A minibinder for a fish immunoglobulin V-set domain

The target was an immunoglobulin V-set domain-containing protein from Perciformes: MESKGSMLKLSLCHLLLSFSVSSAGSFVVNVTQSWYHAEENHNISLEWMFPTSTDPSPNALYVSCEMLINQTHSLMFHLYEGVEVPELQDKRFAGRVQWDKDVLREGRLRLHISRLQTNDSGLYWCEVDTSYGKNYKECHLNVTAVKDR

The starting design was a minibinder of 81 residues: MVRLPGGRYRIRLSRPDGRPTRPVFARDPDVRRGEVPAPDGDDYVVEYVAVDDEADPDADPDEIVELARRIVDRVVAARAQ

Computed backbone of the complex, before any changes:
């Protein structure tokens, strides 16, 4: 039978265990903004950040970025073993997505989407898988129509 | 989604001990598989599922495998440089 003091010690131990688990799973993907806003027919740059080293294995990088709207998944961008694979891209993005290869080695995945439409609004998420870990992060894009004003 | 002469497909490429990275195939029990030889060792695996009614999932395995082979060749060539 545990006393109140034992329950307090259990809570502290649980907190330390939770902190240790968080430290062990420390490969974190972040985004520069949780919400991006743009007007239709303009361009936007979405950026994710992840840990990397100055000398990563070139064949260990996998990236998959998808748009989710109404439970429909549309692949926007894919790197397979460090090589872009546009053949797998959803046709809705054809010719409208560019990426910044130079900043990728710094752990920044920067995607430029051009000729925005209001139906590009939705949830965007990227999964990044490296030799150092794997995680994902989401962000929202809101594209508004240009009317009256 | 990939448009081919036989229809539209969702495609995933991996190594035999590779990593399923996209959840879309967790919802599609009709996923087919093919093996793609690679010059640098182990075969790659292509998984695919037809997306529309006009696609025949059994009619064009050669088109899917050929697309996957072109991707693998590009990946291997990039790593050799």
């Amino acid at each position: 039978m545990e006393s109140k003091g034992s329950m307090l010690k259990l809570s502290l131990c649980h907190l330390l265990l939770s902190f240790s688990v968080s430290s062990a799973g420390s490969f974190v993907v972040n985004v520069t903004q949780s919400w991006y806003h743009a007007e239709e027919n303009h361009n936007i740059s979405l950026e994710w950040m992840f840990p990397t080293s100055t000398d990563p294995s070139p064949n260990a990088l996998y990236v998959s970025c998808e748009m989710l709207i109404n439970q429909t998944h549309s692949l926007m961008f894919h790197l397979y073993e460090g090589v872009e694979v546009p053949e797998l891209q959803d046709k809705r993005f054809a010719g409208r997505v560019q990426w910044d290869k130079d900043v990728l080695r710094e752990g920044r995945l920067r995607l430029h989407i051009s000729r925005l439409q209001t139906n590009d609004s939705g949830l965007y998420w990227c999964e990044v898988d490296t030799s150092y870990g794997k995680n994902y992060k989401e962000c929202h894009l809101n594209v508004t129509a240009v009317k009256d004003r | 989604m990939v448009r081919l002469p036989g229809g539209r497909y969702r495609i995933r490429l991996s190594r035999p001990d590779g990593r399923p990275t996209r959840p879309v195939f967790a919802r599609d029990p009709d996923v087919r598989r093919g093996e793609v030889p690679a010059p640098d060792g182990d075969d790659y695996v292509v998984e695919y599922v037809a997306v529309d009614d006009e696609a025949d999932p059994d009619a064009d395995p050669d088109e899917i495998v050929e697309l996957a082979r072109r991707i693998v060749d590009r990946v291997v060539a990039a790593r050799a440089q």

The site on the target included strand residues such as Tyr62, Glu66, His73, Tyr80 and Trp125, loop residues such as Glu81, Val83 and Asp129, and a short helix holding Glu87 and Leu88. Every structure and every effect on binding described here came from computation, not experiment. Each trial mutated the best binder so far, which we'll call the baseline. The starting design had no reliably modelled position on the target.

Trial 1 changed the binder's loop residues Pro20 to Asp and Thr21 to Val, along with Arg79 to Ala in its second helix. Predicted binding strength was lower than the baseline's. Neither design docked convincingly, so no contacts could explain the difference.

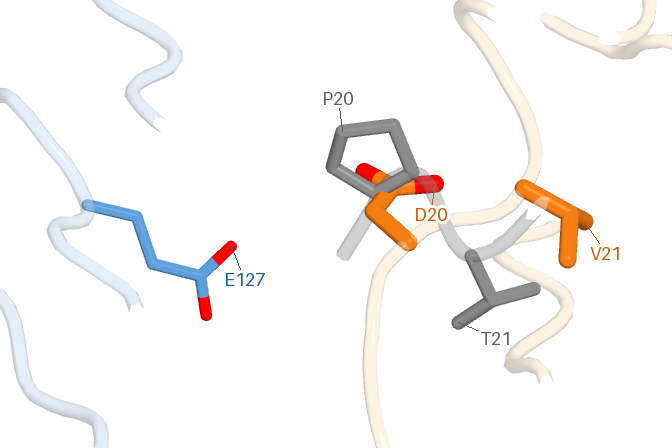
Pro20 to Asp and Thr21 to Val near target Glu127, with the old binder laid onto the new pose; in close-ups, old side chains are gray, new ones orange and target residues blue. Each close-up shows one of several predicted models, with close polar atoms joined by dashes; some don't hold up in repeat predictions, and the text doesn't count them.

Trial 2 changed Val75 to Asp in the second helix, again with no known contacts to start from. Computed affinity decreased, and the placement stayed uncertain. Aspartate generally suits a helix poorly and is costly to bury, and either could have mattered.

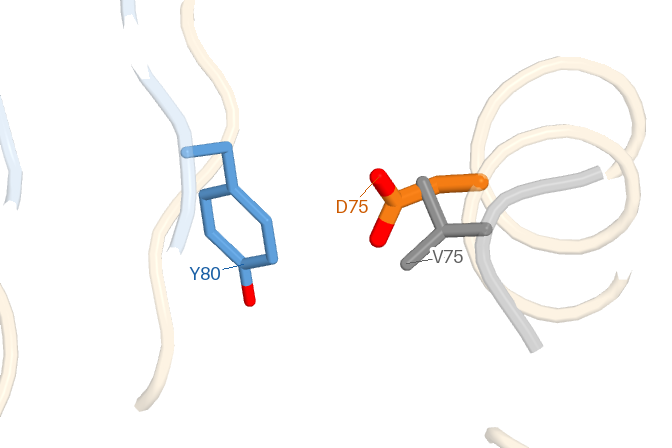
Val75 to Asp near target Tyr80, with the old binder laid onto the new pose.

Trial 3 changed Arg19 to Trp, swapping a flexible positive side chain in a loop for a bulky aromatic one. The variant was predicted to bind worse. It too lacked a dependable pose, leaving the reason open.

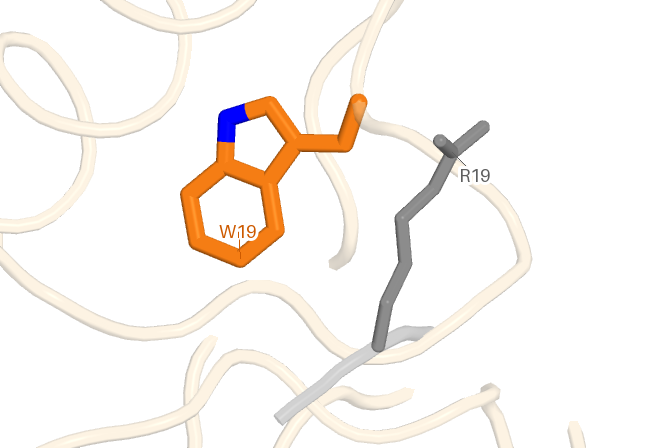
Arg19 to Trp, with the old binder laid onto the new pose and no target residue close enough to draw.

Trial 4 changed Asp40 to Asn, removing a negative charge from another loop. With this mutation, the binder was expected to bind far more tightly, and it became the baseline. The complex now had a defined pose, yet Asn40 made no consistent contact with the target. The effect was presumably indirect, perhaps through loop shape or overall charge.

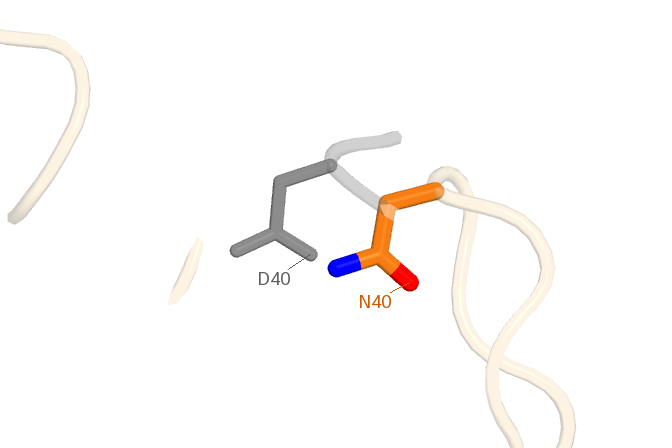
Asp40 to Asn, with no target residue close enough to draw.

Trial 5 changed Val2 to Ile in the first strand, where the valine rested against the target's Leu88. Versus the baseline, this was predicted to be the weaker binder. Isoleucine still met Leu88, but the binder moved. Its Arg19 reached target Tyr62, and its Thr21 reached His78 and Tyr80, while Met1 lost a backbone hydrogen bond to Asp90, Arg10 left His73, and Arg12 lost a salt bridge to Glu127. The extra carbon may have been hard to accommodate.

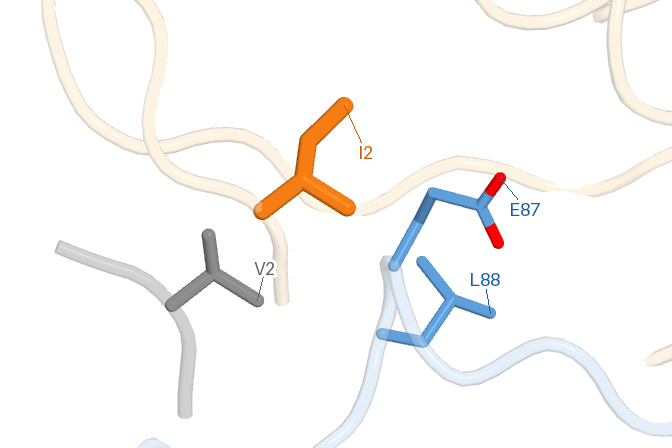
Val2 to Ile beside target Glu87 and Leu88.

Trial 6 changed Arg10 to Lys and Leu13 to Ile in the second strand, and Arg15 to Ile in the following loop. The old residues lay against the target's His73, Tyr80 and Tyr62, respectively. Modelled binding strength fell sharply, and the pose became unreliable. Three contacts with rings had been altered at once, so no single mutation could be blamed.

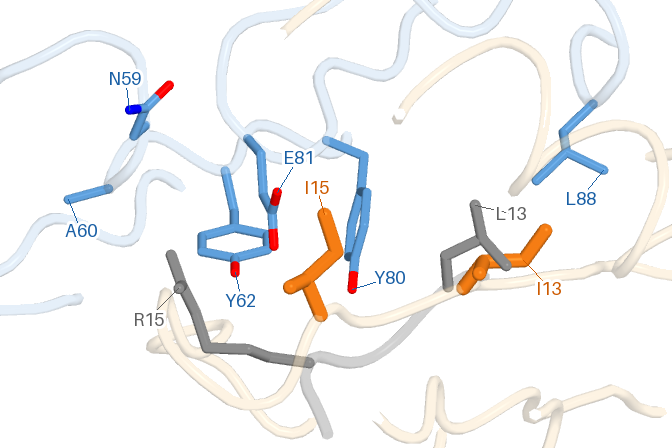
Leu13 to Ile and Arg15 to Ile near target Tyr62, Tyr80 and Leu88, with the variant laid onto the earlier design's pose.

Trial 7 changed Arg10 to Tyr, at the position facing the target's His73. Predicted affinity decreased. Tyrosine only grazed His73, and the binder shifted, losing Met1's hold on target Asp90 and the contacts of Arg12 and Arg22 with Glu127. A rigid ring perhaps fitted here less easily than a flexible chain.

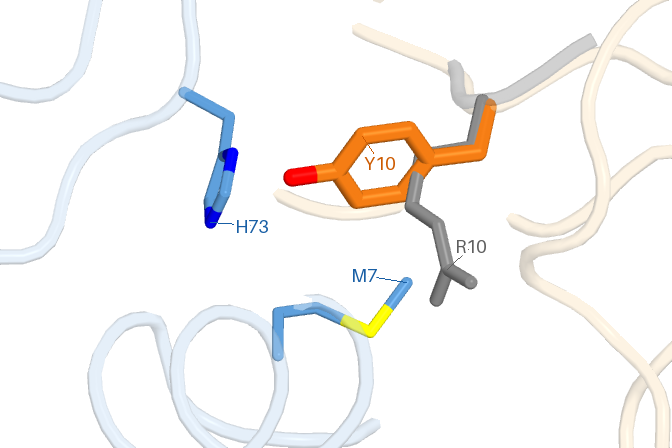
Arg10 to Tyr near target Met7 and His73, with the old binder laid onto the new pose.

Trial 8 changed Phe25 to Tyr in the first helix, and Arg79 to Phe. Phe25 had brushed the target's Glu66, and Arg79 had formed a salt bridge with Glu81. The variant was computed to bind much worse and no longer had a trustworthy pose. The added hydroxyl, the lost charge or the new bulk at position 79 could each have contributed.

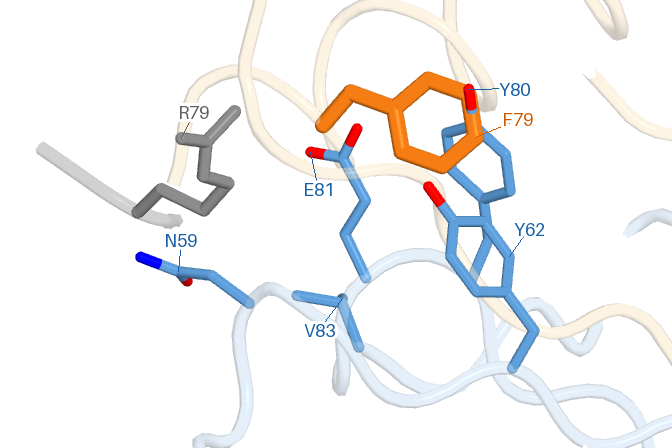
Arg79 to Phe near target Asn59, Tyr80 and Glu81, with the variant laid onto the earlier design's pose.

Trial 9 changed Arg27 to Gly, at a first-helix position with no lasting target contact. The binder was expected to bind about as tightly, and the baseline stayed. Glycine made no steady contact either, suggesting that this side chain was dispensable.

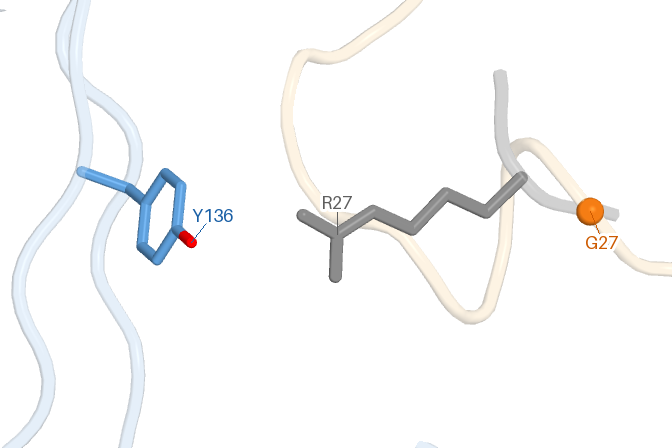
Arg27 to Gly near target Tyr136.

Trial 10 changed Leu67 to Val in the second helix, where leucine lightly touched the target's Glu87 and Leu88. The prediction was for a roughly equal binder, and the mutation was not kept. Valine retained only a faint touch on Leu88, so this marginal contact probably counted for little.

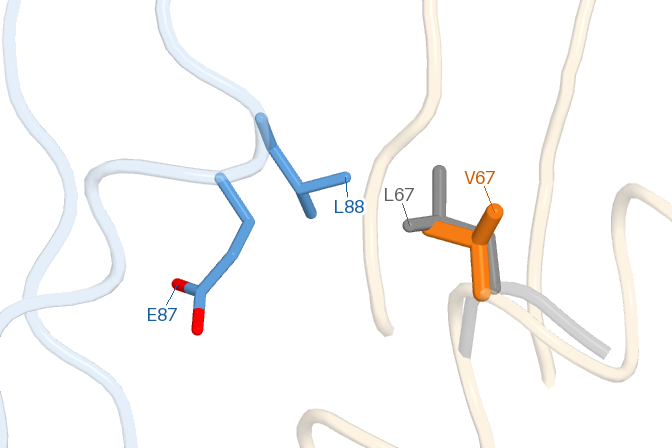
Leu67 to Val beside target Glu87 and Leu88.

Trial 11 changed Met1 to Lys, Arg27 to Ile and Arg74 to Lys. Met1 had a backbone hydrogen bond to the target's Asp90, and Arg27 had no steady partner. Arg74, in the second helix, both paired with Glu87 and hydrogen-bonded to the backbone of Glu84. Predicted binding strength was far lower, with no dependable pose. Lysine keeps arginine's charge but lacks its branched hydrogen-bonding head, which made position 74 a plausible, though untested, cause.

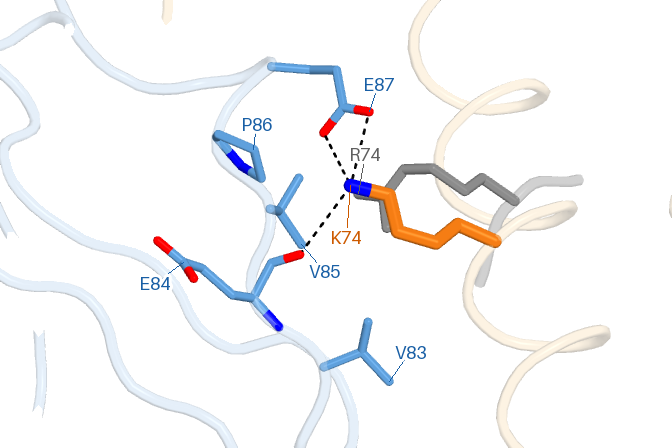
Arg74 to Lys beside the target stretch from Val83 to Glu87.

Trial 12 changed Tyr44 to Phe in the fourth strand, where the ring lay against the target's Tyr80. Computed affinity increased, and this became the baseline. Phenylalanine kept the contact, and the binder's Val72 now met Tyr80 too. Removing the hydroxyl likely let a more nonpolar patch close around the target's ring.

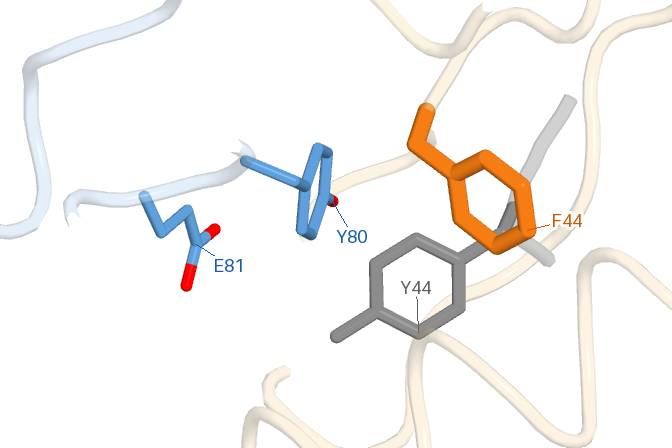
Tyr44 to Phe beside target Tyr80 and Glu81.

Trial 13 changed Arg3 to Lys in the first strand, where the arginine sat near another positive charge, the target's Lys91. The variant was predicted to bind worse. Lys3 had no steady contact, and farther away Arg15 stopped packing against target Asp129 and Pro23 left Tyr136. The local contacts did not explain this, since parting like charges should normally help.

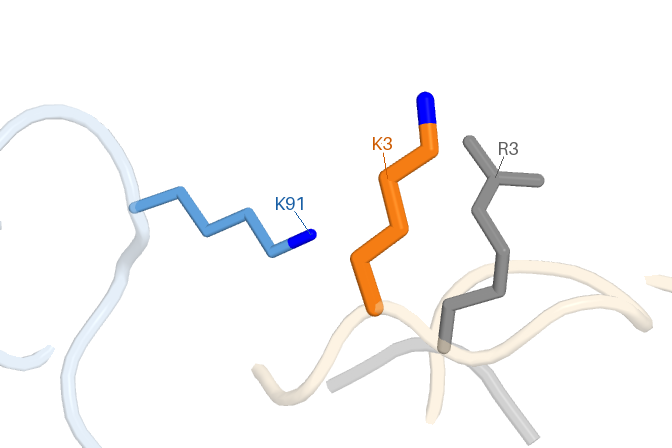
Arg3 to Lys near target Lys91.

Trial 14 changed Phe25 to Gln, replacing the ring that just reached the target's Glu66. With glutamine, the binder was expected to bind far less tightly. Gln25 had no regular partner, and the binder moved. Its Arg15 and Val75 gained contacts with target Glu81, but Met1 and Leu13 lost backbone hydrogen bonds to Asp90 and His78, and Arg10 left His73. Phe25 may have supported the binder's own shape, which would also fit the loss when it became the more polar tyrosine in trial 8.

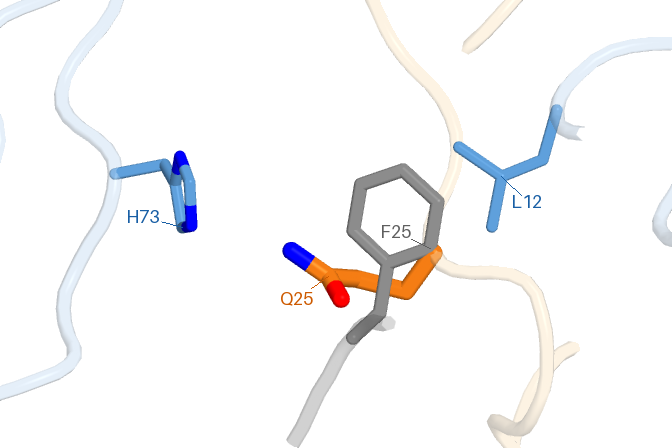
Phe25 to Gln near target Leu12 and His73, with the old binder laid onto the new pose.

Trial 15 changed Gly34 to Tyr and Tyr48 to Trp, in the third and fourth strands. Neither old residue consistently touched the target. The variant was predicted to be the stronger binder, and both mutations were carried forward. The new rings made no steady target contact either. They may have firmed up the binder's sheet, but their separate effects were unknown.

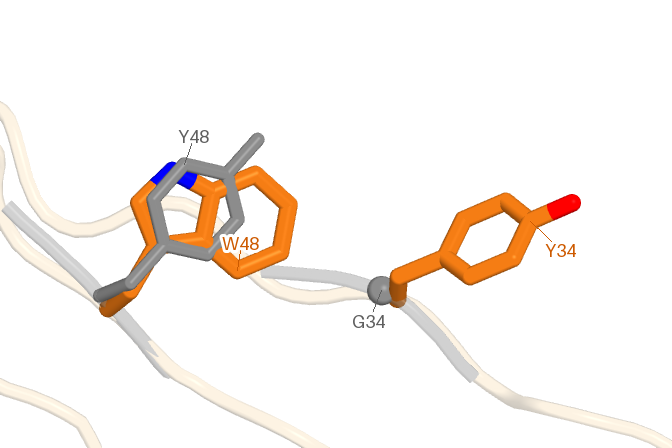
Gly34 to Tyr and Tyr48 to Trp, with no target residue close enough to draw.

Trial 16 changed Glu54 to Asp, in a loop position with no stable target contact. Modelled binding strength was about level, so the baseline stood. Aspartate kept the charge and likewise stayed off the target.

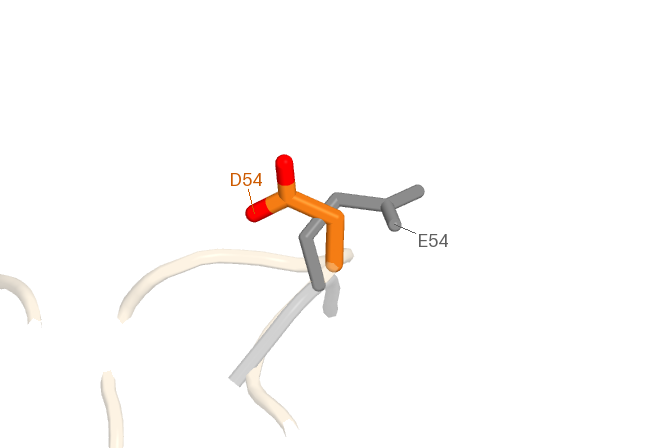
Glu54 to Asp, with no target residue close enough to draw.

Trial 17 changed Arg10 to Glu, Arg15 to His and Val24 to Trp. Arg10 lay against the target's His73, and Val24, in the first helix, skimmed Trp125 and Tyr136. Arg15 packed against Tyr62 and Asp129, formed a salt bridge with Asp129, and hydrogen-bonded to the backbones of Ala60, Asp129 and Thr130. Predicted affinity roughly matched the baseline, which was retained. His15 kept only Tyr62, and Glu10 sat near the like-charged Asp90. Trp24, however, packed against His73 and Glu66 and hydrogen-bonded to Glu66, while Arg12 traded Glu127 for Glu66 and Leu75. Gains and losses may have cancelled.

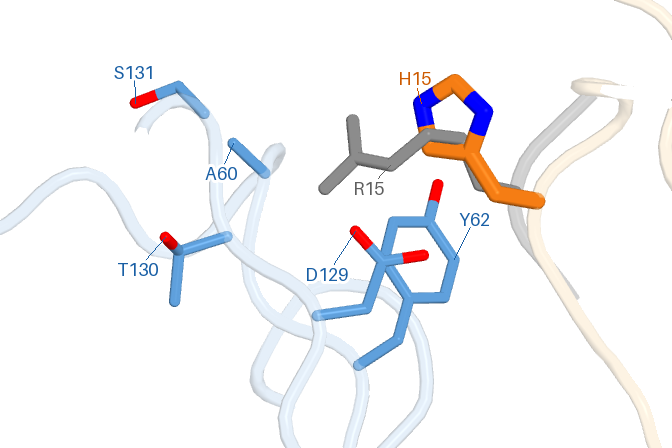
Arg15 to His among target Ala60, Tyr62, Asp129, Thr130 and Ser131.

Trial 18 changed three loop residues, Pro20 to Gly, Pro37 to Glu and Glu54 to Asp. Pro20 had glanced off the target's Lys134, and the other two had no steady contacts. The variant was predicted to bind better and became the baseline. Gly20 made a backbone hydrogen bond to target Asp129, while Glu37 and Asp54 remained without partners. As the pose shifted, Arg12 exchanged Glu127 for Glu66 and Leu75, Arg15 paired with Glu81, Arg10 left His73, and Leu13 lost its hydrogen bond to His78. Glycine's flexibility may have helped the loop settle. Asp54 alone had made little difference, but the two proline replacements were never separated.

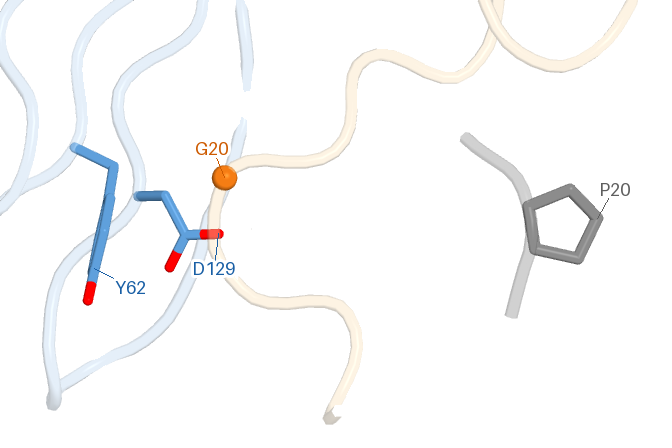
Pro20 to Gly near target Tyr62 and Asp129, with the old binder laid onto the new pose.

Trial 19 changed Met1 to Gln and Arg79 to Val. Met1 had its backbone bond to the target's Asp90, while Arg79 touched Asn59 and paired with Glu81. The binder was expected to bind about as tightly, and neither mutation was kept. Gln1 preserved the Asp90 bond and added a backbone hydrogen bond with Lys91. Val79 still touched Asn59, but Glu81 lost its salt bridges to both position 79 and Arg15. Either those bridges mattered little or the new bond compensated.

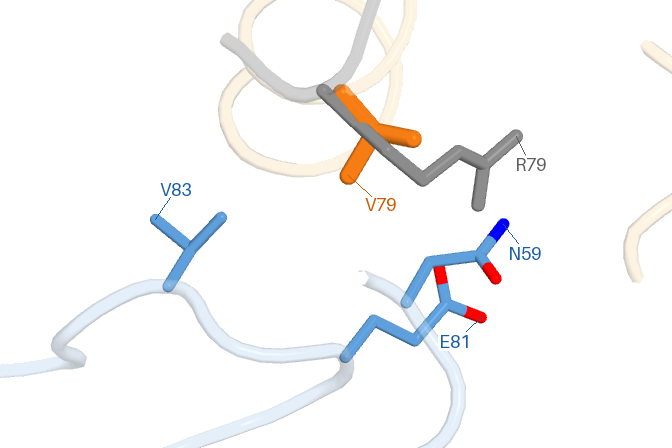
Arg79 to Val near target Asn59, Glu81 and Val83.

The best design overall came from trial 18. It carried Pro20 to Gly, Gly34 to Tyr, Pro37 to Glu, Asp40 to Asn, Tyr44 to Phe, Tyr48 to Trp and Glu54 to Asp. Its interface was modelled with confidence, and it was predicted to bind far better than the start.

Its sequence was: MVRLPGGRYRIRLSRPDGRGTRPVFARDPDVRRYEVEAPNGDDFVVEWVAVDDDADPDADPDEIVELARRIVDRVVAARAQ

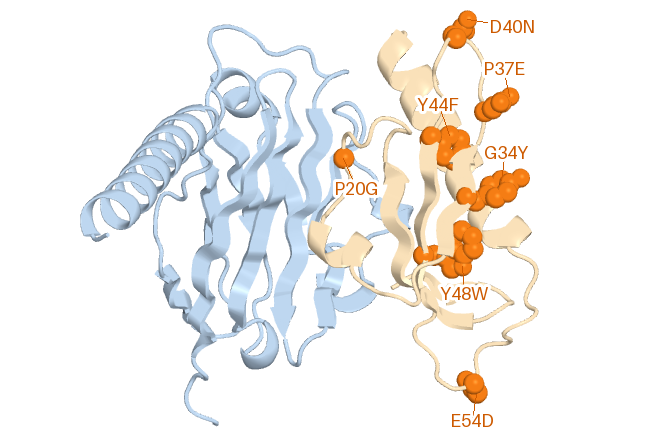
The final complex, with the target pale blue, the binder pale orange and the side chains that differ from the start as orange spheres.

So what did this target want? The predictions favored nonpolar side chains over its Tyr80, Val83, Val85 and Leu88. The binder supplied these through Val2, Ile11 and Leu13 on its strands and Ile71, Val75 and Ala78 on its second helix, with Val24 separately covering target His73 and Trp125. They also favored arginines facing the target's acids: Arg12 and Arg22 at Glu66, Arg19 at Asp129, Arg74 at Glu87, and Arg15 and Arg79 at Glu81, although that last pair of bridges appeared replaceable. Backbone hydrogen bonds from binder positions 1, 20 and 21 reached target Asp90, Asp129 and Lys134.

Within the binder, the predictions favored Asn40, Phe44 and the aromatic pair at 34 and 48, a reminder that residues off the interface can matter. They argued against a polar replacement for Phe25, against Tyr10, and against even the conservative Ile2 and Lys3. Asp75 and Trp19 were also disfavored, though both were tried only before the binder had a reliable pose.